# Changing a minibinder against a Phytophthora TIR domain

The target is a TIR domain-containing protein from Phytophthora, possibly just one domain of it. Its site combines loops, strands and a helix, with hydrophobic side chains, charged groups and exposed backbone.

Target sequence: MECTAATGAHVDERKASLPAINTAVHTLCYSPSAPLKVFLSYGHDRFQALAFHLKAALQQRGHVVWLDTERLSAGLDWEEGIAGGLAWVRDAQQDGRVLLVMTPHALRRPDGYCLNEIARAAALRLGIFPVLVAESAPPPSIAMLPFFDMRDCVPSVSEQQTHAADSPEWRNLMKNCLDTPEFLEKSTRLYTILELVS

The starting binder, a 77-residue helical miniprotein: SLKREIERIDRVEDPEELFMELYRLLSREGVEVVEEDFEVLKRLARKHRREGNTGKSNVFAHIYTKALNVLDEQRRR

This is the structural model for those sequences.
Amino acid sequence: MECTAATGAHVDERKASLPAINTAVHTLCYSPSAPLKVFLSYGHDRFQALAFHLKAALQQRGHVVWLDTERLSAGLDWEEGIAGGLAWVRDAQQDGRVLLVMTPHALRRPDGYCLNEIARAAALRLGIFPVLVAESAPPPSIAMLPFFDMRDCVPSVSEQQTHAADSPEWRNLMKNCLDTPEFLEKSTRLYTILELVS
Amino acid sequence: SLKREIERIDRVEDPEELFMELYRLLSREGVEVVEEDFEVLKRLARKHRREGNTGKSNVFAHIYTKALNVLDEQRRR
Repeated sequence: MECTAATGAHVDERKASLPAINTAVHTLCYSPSAPLKVFLSYGHDRFQALAFHLKAALQQRGHVVWLDTERLSAGLDWEEGIAGGLAWVRDAQQDGRVLLVMTPHALRRPDGYCLNEIARAAALRLGIFPVLVAESAPPPSIAMLPFFDMRDCVPSVSEQQTHAADSPEWRNLMKNCLDTPEFLEKSTRLYTILELVS
Repeated sequence: SLKREIERIDRVEDPEELFMELYRLLSREGVEVVEEDFEVLKRLARKHRREGNTGKSNVFAHIYTKALNVLDEQRRR
């Protein structure tokens, strides 16, 4: 239990007290606008901890998040699950979002994990919000969309090249990054863009 | 400040055309963004979301992201 656990400048605000900070955060961060329905797409790769963190943070902010990892574990259900998840976003209209974590595994051609759902989301004209986490090229259908750049708050290219994706060293490095004030500040700005409130 | 230009371009009803006009505005050589520009972009995104205009709301959220990228470039100079 870490009521003052936030690192950096936001840690000081959390020191006030857990009940008071939670109340103030709910009041200040929580707009009366409708909750978002977010389809979270990622490459099923070394950035899984980041994807799970974004899901948890959005859920804590009152949103509903579909993360495609849980659907893919169902085998042949994954294409129906993806189609259902994207229809769910479409049905939410102005409150629906597709959040794309851009990495090589997500976007490499021809077999990137996210290519099919990006194509479907683009065909449905859904709001796709790309987040650049590791150097990768978007498919032409979304190439014009501005990306939100998070490369400066995740482990560096050198660190990515030094450690195997399935190593304990990488897992610790990734986990530690998610706790930094730099990551907290950057990710909070991402949530603000998705929510369009502040 | 780009506020008046942003408000004029918001008269475009087609979201794809709206996006391209705003993108072009923020892509001009030497363009600079100020606090007021972020405030008008947020206000218009919220307005269109409130009114159920998903297409235009998403455009302003994307352009807000573009403006952040312009600000980052501006600070490197």

All structures and shifts in binding here come from computation, not experiment. Each trial changes the baseline, the best binder so far.

## Trial 1

Q: What does H62Y, in helix 4, do?

A: It is expected to hurt badly. Binder His62 rests against target Phe129, Leu145 and Pro146. Tyrosine keeps these and adds a hydrogen bond to the target's Ile128 backbone, but the binder shifts and loses packing at its Tyr23, Ala45 and Arg49. The larger ring probably does not fit the original arrangement.

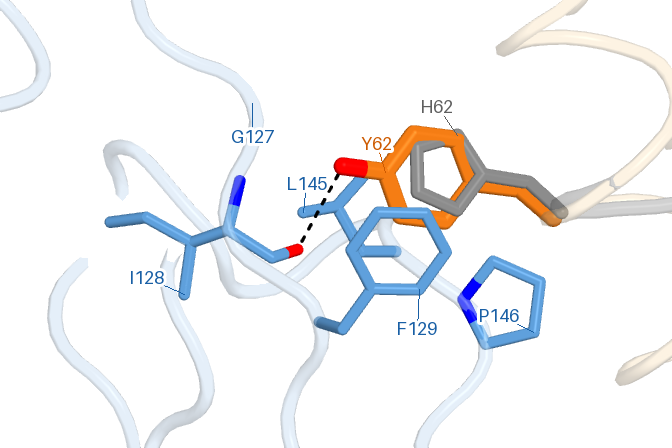
H62Y near target Ile128, Phe129 and Pro146, with the old binder laid onto the new pose (old side chain gray, new orange, target blue). Throughout, dashed lines are the polar contacts of just the one model drawn; the description keeps to bonds found in a majority of the models.

## Trial 2

Q: How does I63M, in helix 4, fare?

A: The predicted effect is positive, and this becomes the baseline. Neither side chain steadily touches the target, though binder Phe19 now reaches target Leu145. Any benefit seems indirect, perhaps through packing between the binder's helices.

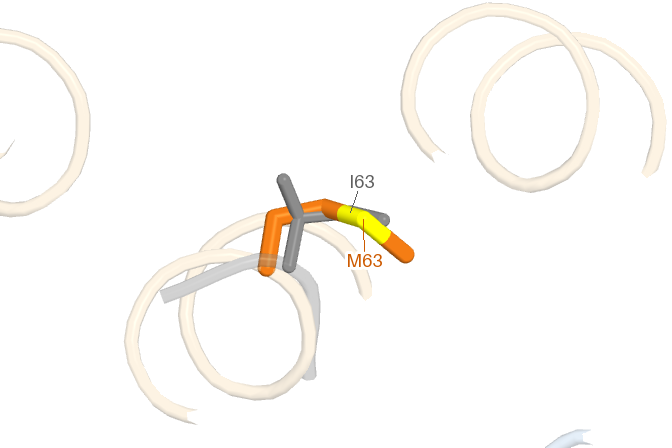
I63M, with no target residue close enough to draw.

## Trial 3

Q: What follows from F19M, in helix 2?

A: The variant is expected to be a weaker binder. Phe19 covers target Met144, Leu145 and Pro146, whereas methionine reaches only Leu145. Binder Met20 and Tyr23 also lose hold of Met144. A broad ring seems to suit this hydrophobic loop better than a flexible chain.

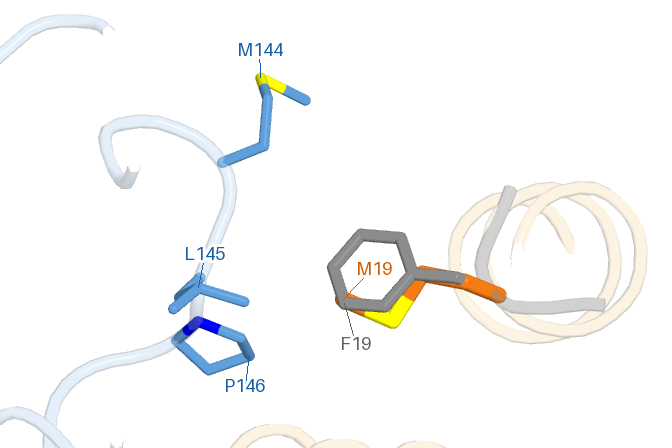
F19M beside target Met144, Leu145 and Pro146.

## Trial 4

Q: What about A45Q and R46N in helix 3, with N58S in helix 4?

A: Together they are far inferior by the score. Ala45 and Arg46 lie against target Leu196, while Asn58 only grazes the target. The variant has no reliable placement, so its contacts are unknown. Polar amides may be poor partners for leucine, but no change is isolated.

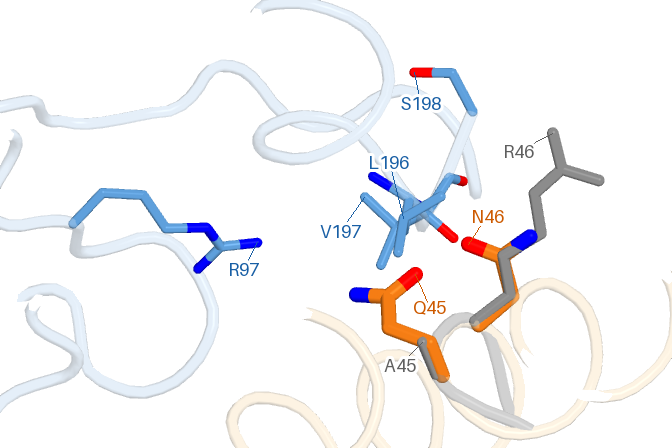
A45Q and R46N near target Leu196 and Val197, with the variant laid onto the earlier design's pose.

## Trial 5

Q: Does N69R, in helix 4, help or hurt?

A: It is expected to hurt greatly. Asn69 hydrogen-bonds to the backbone of target Phe147, whereas arginine merely leans on that residue. The short amide probably has the right reach for a bond that the longer chain misses.

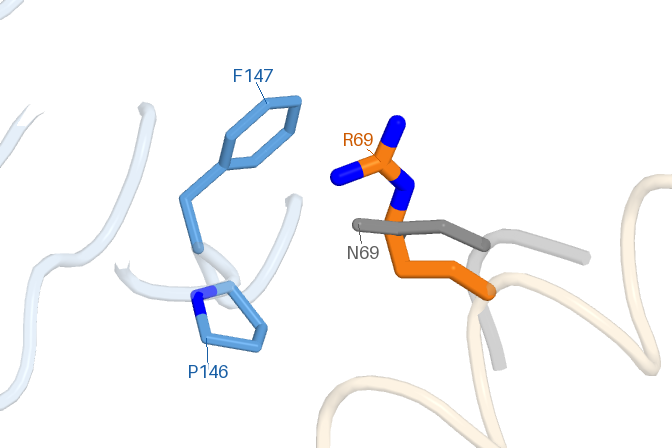
N69R beside target Pro146 and Phe147.

## Trial 6

Q: What happens with M20E, F38L and R75K, in helices 2, 3 and 4?

A: The set is expected to help and becomes the baseline. Glu20 gives up methionine's contact with target Met144, position 38 stays off the interface, and Lys75 nears the like-charged target Arg189. None of that explains a gain. Elsewhere, however, binder Asp72 forms a salt bridge with Arg189, while Tyr64 and Thr65 reach target Thr192 and Ile193, respectively. Helix 4 may simply sit better.

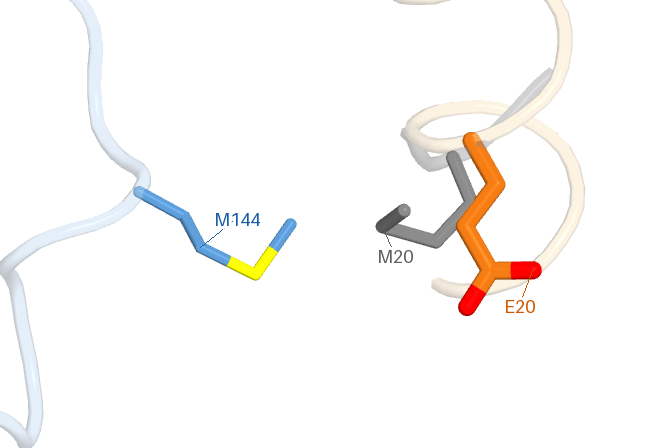
M20E beside target Met144.

## Trial 7

Q: How do Y23F in helix 2, and S57V and N69L in helix 4, compare with the baseline?

A: Their predicted effect is strongly negative. Position 23 skims target Met144 either way, and Val57 adds target Gln94 to serine's contact with Val197. Leu69's side chain cannot hydrogen-bond to the target's Phe147 backbone, and binder Thr65 loses target Phe148. The missing bond is a plausible cause, echoing trial 5, though it is not isolated here.

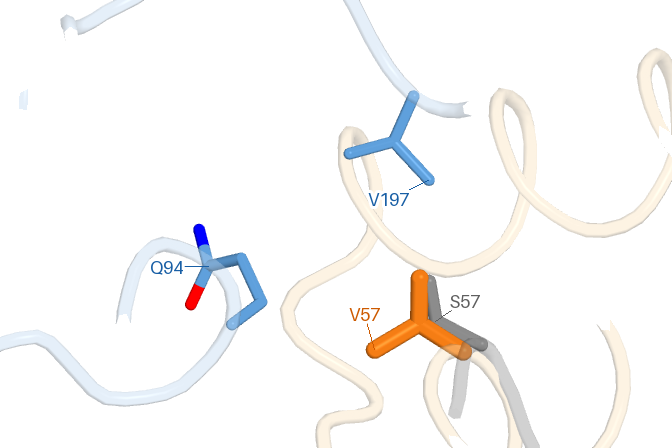
S57V beside target Gln94 and Val197.

## Trial 8

Q: What comes of H62Q, T65W and K66Y, all in helix 4?

A: A much weaker binder is expected. All three original residues touch target Pro146, with His62 also meeting Phe129 and Thr65 meeting Phe148 and Ile193. The variant cannot be placed with confidence. Two bulky rings may overcrowd this central patch, but the causes cannot be separated.

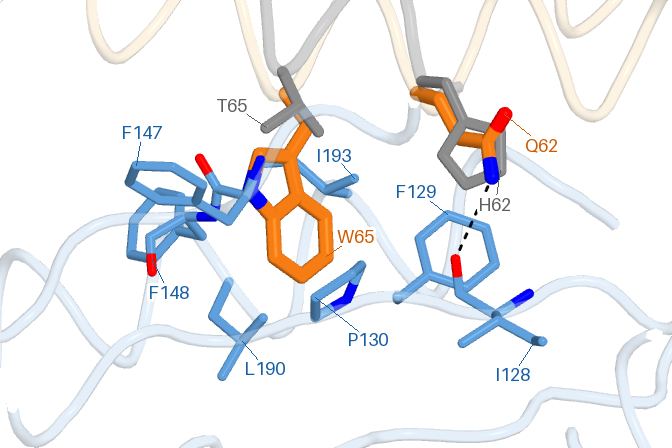
T65W and H62Q near target Phe129, Phe148 and Ile193.

## Trial 9

Q: What do F19L in helix 2, and T65I and D72R in helix 4, do together?

A: They are inferior by the score. Leu19 keeps only target Met144 of the ring's three partners. Ile65 gains target Phe129 but loses Phe148. Arg72 trades a salt bridge with target Arg189 for likely repulsion near Lys186. Lost packing and reversed charge could both contribute.

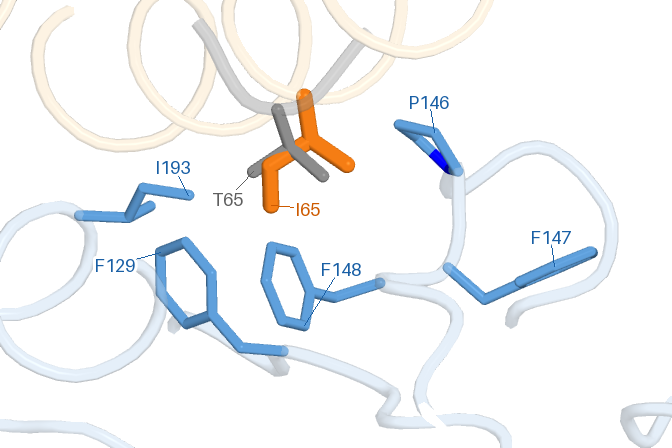
T65I among target Phe129, Pro146, Phe148 and Ile193.

## Trial 10

Q: And T65I paired with V59A, also in helix 4?

A: This is expected to be a stronger binder, and it becomes the baseline. Position 59 has no lasting target contact either way. Ile65 keeps threonine's partners, target Pro146, Phe148 and Ile193, and adds Phe129. Binder Lys42 and His62 gain hydrogen bonds to the target's Val197 and Ile128 backbones, respectively, though some packing is lost elsewhere. Replacing a hydroxyl with hydrocarbon plausibly suits this oily patch, but V59A may share the credit.

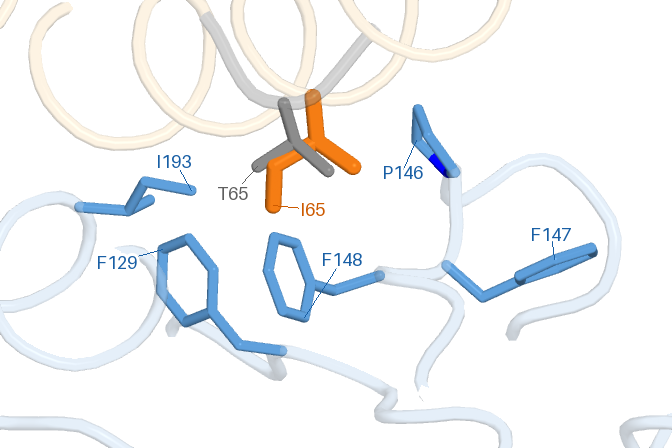
T65I with target Phe129, Pro146, Phe148 and Ile193.

## Trial 11

Q: What is the effect of R49F in helix 3 with N69E in helix 4?

A: The pair is expected to hurt severely. Arg49 forms a salt bridge with target Asp95 and hydrogen-bonds to the target's Ala34 and Glu195 backbones, which a phenyl ring cannot do. Glutamate, unlike Asn69, has no side-chain donor to offer the target's Phe147 backbone. No dependable complex emerges, and either change could be responsible.

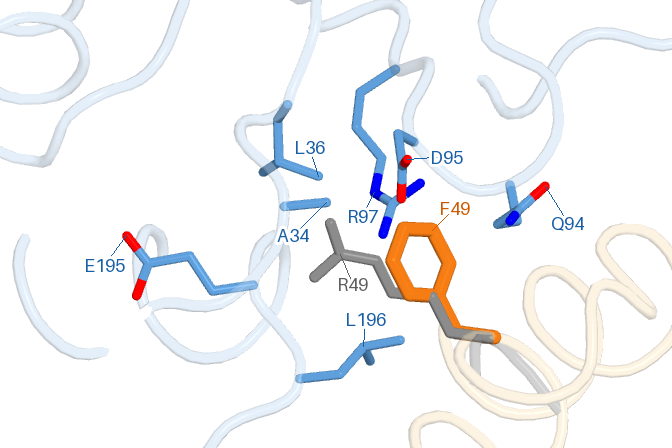
R49F near target Ala34, Asp95 and Glu195, with the variant laid onto the earlier design's pose.

## Trial 12

Q: Where do Y23M in helix 2, and Y64F and I65R in helix 4, lead?

A: The predicted effect is negative and large. In the baseline, Tyr23 touches target Met144, Tyr64 hydrogen-bonds to target Arg189, and Ile65 fills the hydrophobic patch. The variant's position is too uncertain to read contacts. Losing Tyr64's hydroxyl could matter, as could forcing a charge among nonpolar residues.

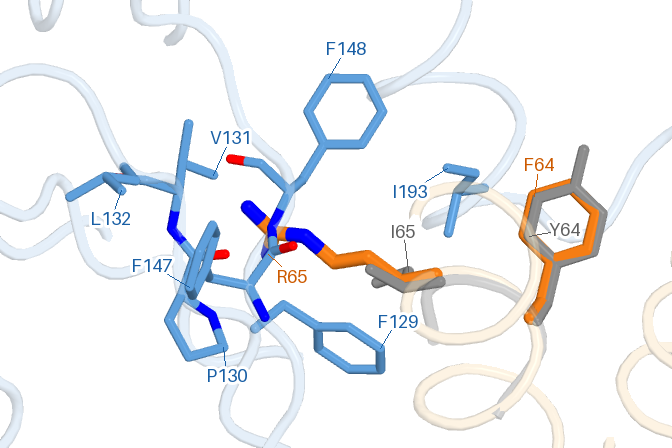
I65R and Y64F near target Phe129, Phe148 and Ile193, with the variant laid onto the earlier design's pose.

## Trial 13

Q: How about R49K in helix 3, with N58D and I65T in helix 4?

A: By the score, this variant is far inferior. Lys49 keeps the salt bridge with target Asp95 but exchanges the backbone bonds to Ala34 and Glu195 for one to Val197. Asp58, like asparagine, makes only glancing contact, and Thr65 loses target Phe129. Arginine's branched tip may matter beyond its charge, although the other changes cloud that inference.

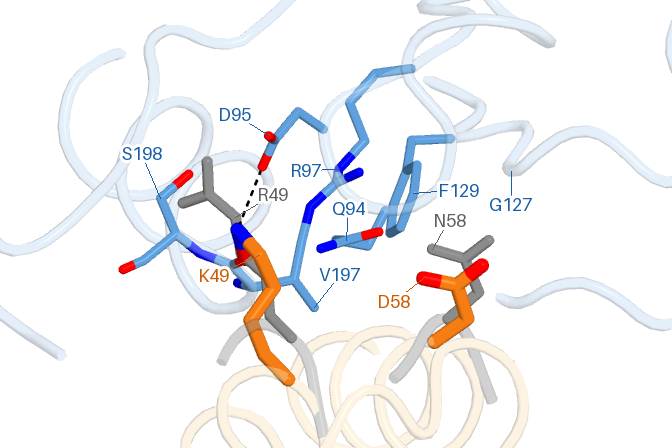
R49K and N58D near target Gln94, Asp95, Gly127 and Val197.

## Trial 14

Q: What results from E16R in helix 2 and A45V in helix 3?

A: The variant is expected to be a far weaker binder. Glu16's salt bridge with target Arg125 gives way to two neighboring positive charges. Val45 touches target Leu196 as alanine does, but binder Arg49 loses that contact and Lys42 loses its bond to target Val197. Repulsion, crowding of helix 3, or both may be at work.

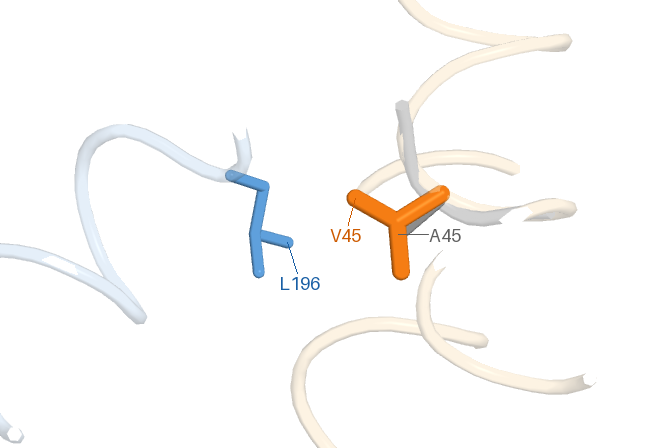
A45V beside target Leu196.

## Trial 15

Q: What does K66I, in helix 4, bring?

A: It is expected to hurt. Both side chains touch target Pro146. Binder Asp72 regains its salt bridge with target Arg189, but Asn69 and Arg46 lose their bonds to the target's Phe147 and Leu196 backbones, and Met63 leaves Pro146. The branched side chain may nudge the binder out of alignment.

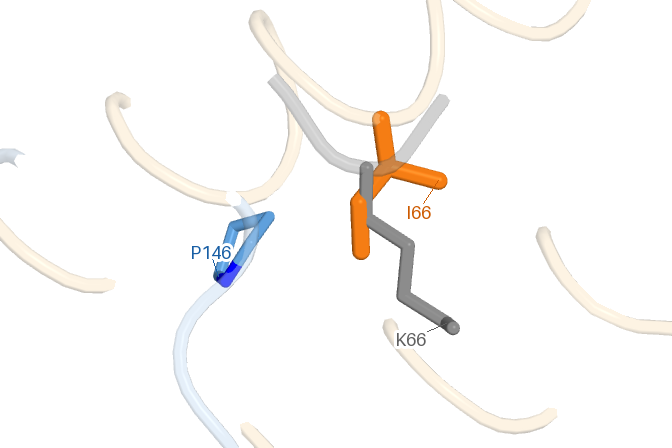
K66I beside target Pro146.

## The resulting design

The best design comes from trial 10 and carries M20E, F38L, V59A, I63M, T65I and R75K. It is expected to be a much stronger binder than the start, and its interface is modelled with confidence.

Its sequence: SLKREIERIDRVEDPEELFEELYRLLSREGVEVVEEDLEVLKRLARKHRREGNTGKSNAFAHMYIKALNVLDEQKRR

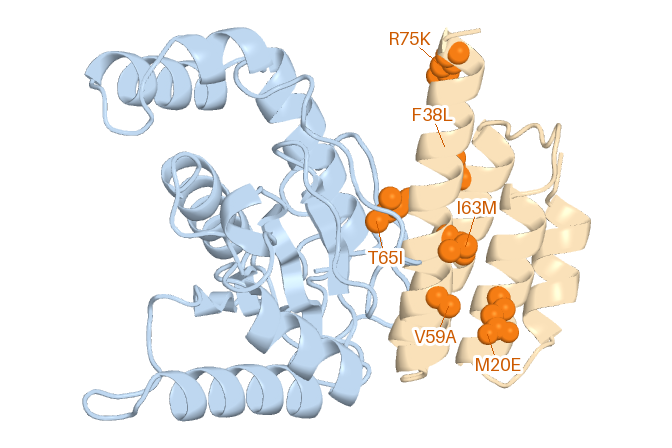
The whole final complex, target pale blue and binder pale orange, with side chains that differ from the start as orange spheres.

## What this target wants

The predictions favor a closely fitted hydrophobic center: binder Ile65 among target Phe129, Pro146, Phe148 and Ile193, flanked by His62 and Lys66, with Phe19's ring on the target's Met144 and Leu145. Small Ala45 and the long chain of Arg46 cover target Leu196.

Around that center, they favor specific polar partners: binder Asn69 for the target's Phe147 backbone, Arg49 for Asp95 and nearby backbone, Glu16 for Arg125, and Tyr64 for Arg189.

Single changes argue against tyrosine at binder position 62, methionine at 19, isoleucine at 66 and arginine at 69. Grouped changes suggest, less firmly, avoiding great bulk or charge at 65, positive charge at 16 or 72, and replacement of Arg49. Positions outside the interface also deserve attention, since every predicted gain includes a change at one.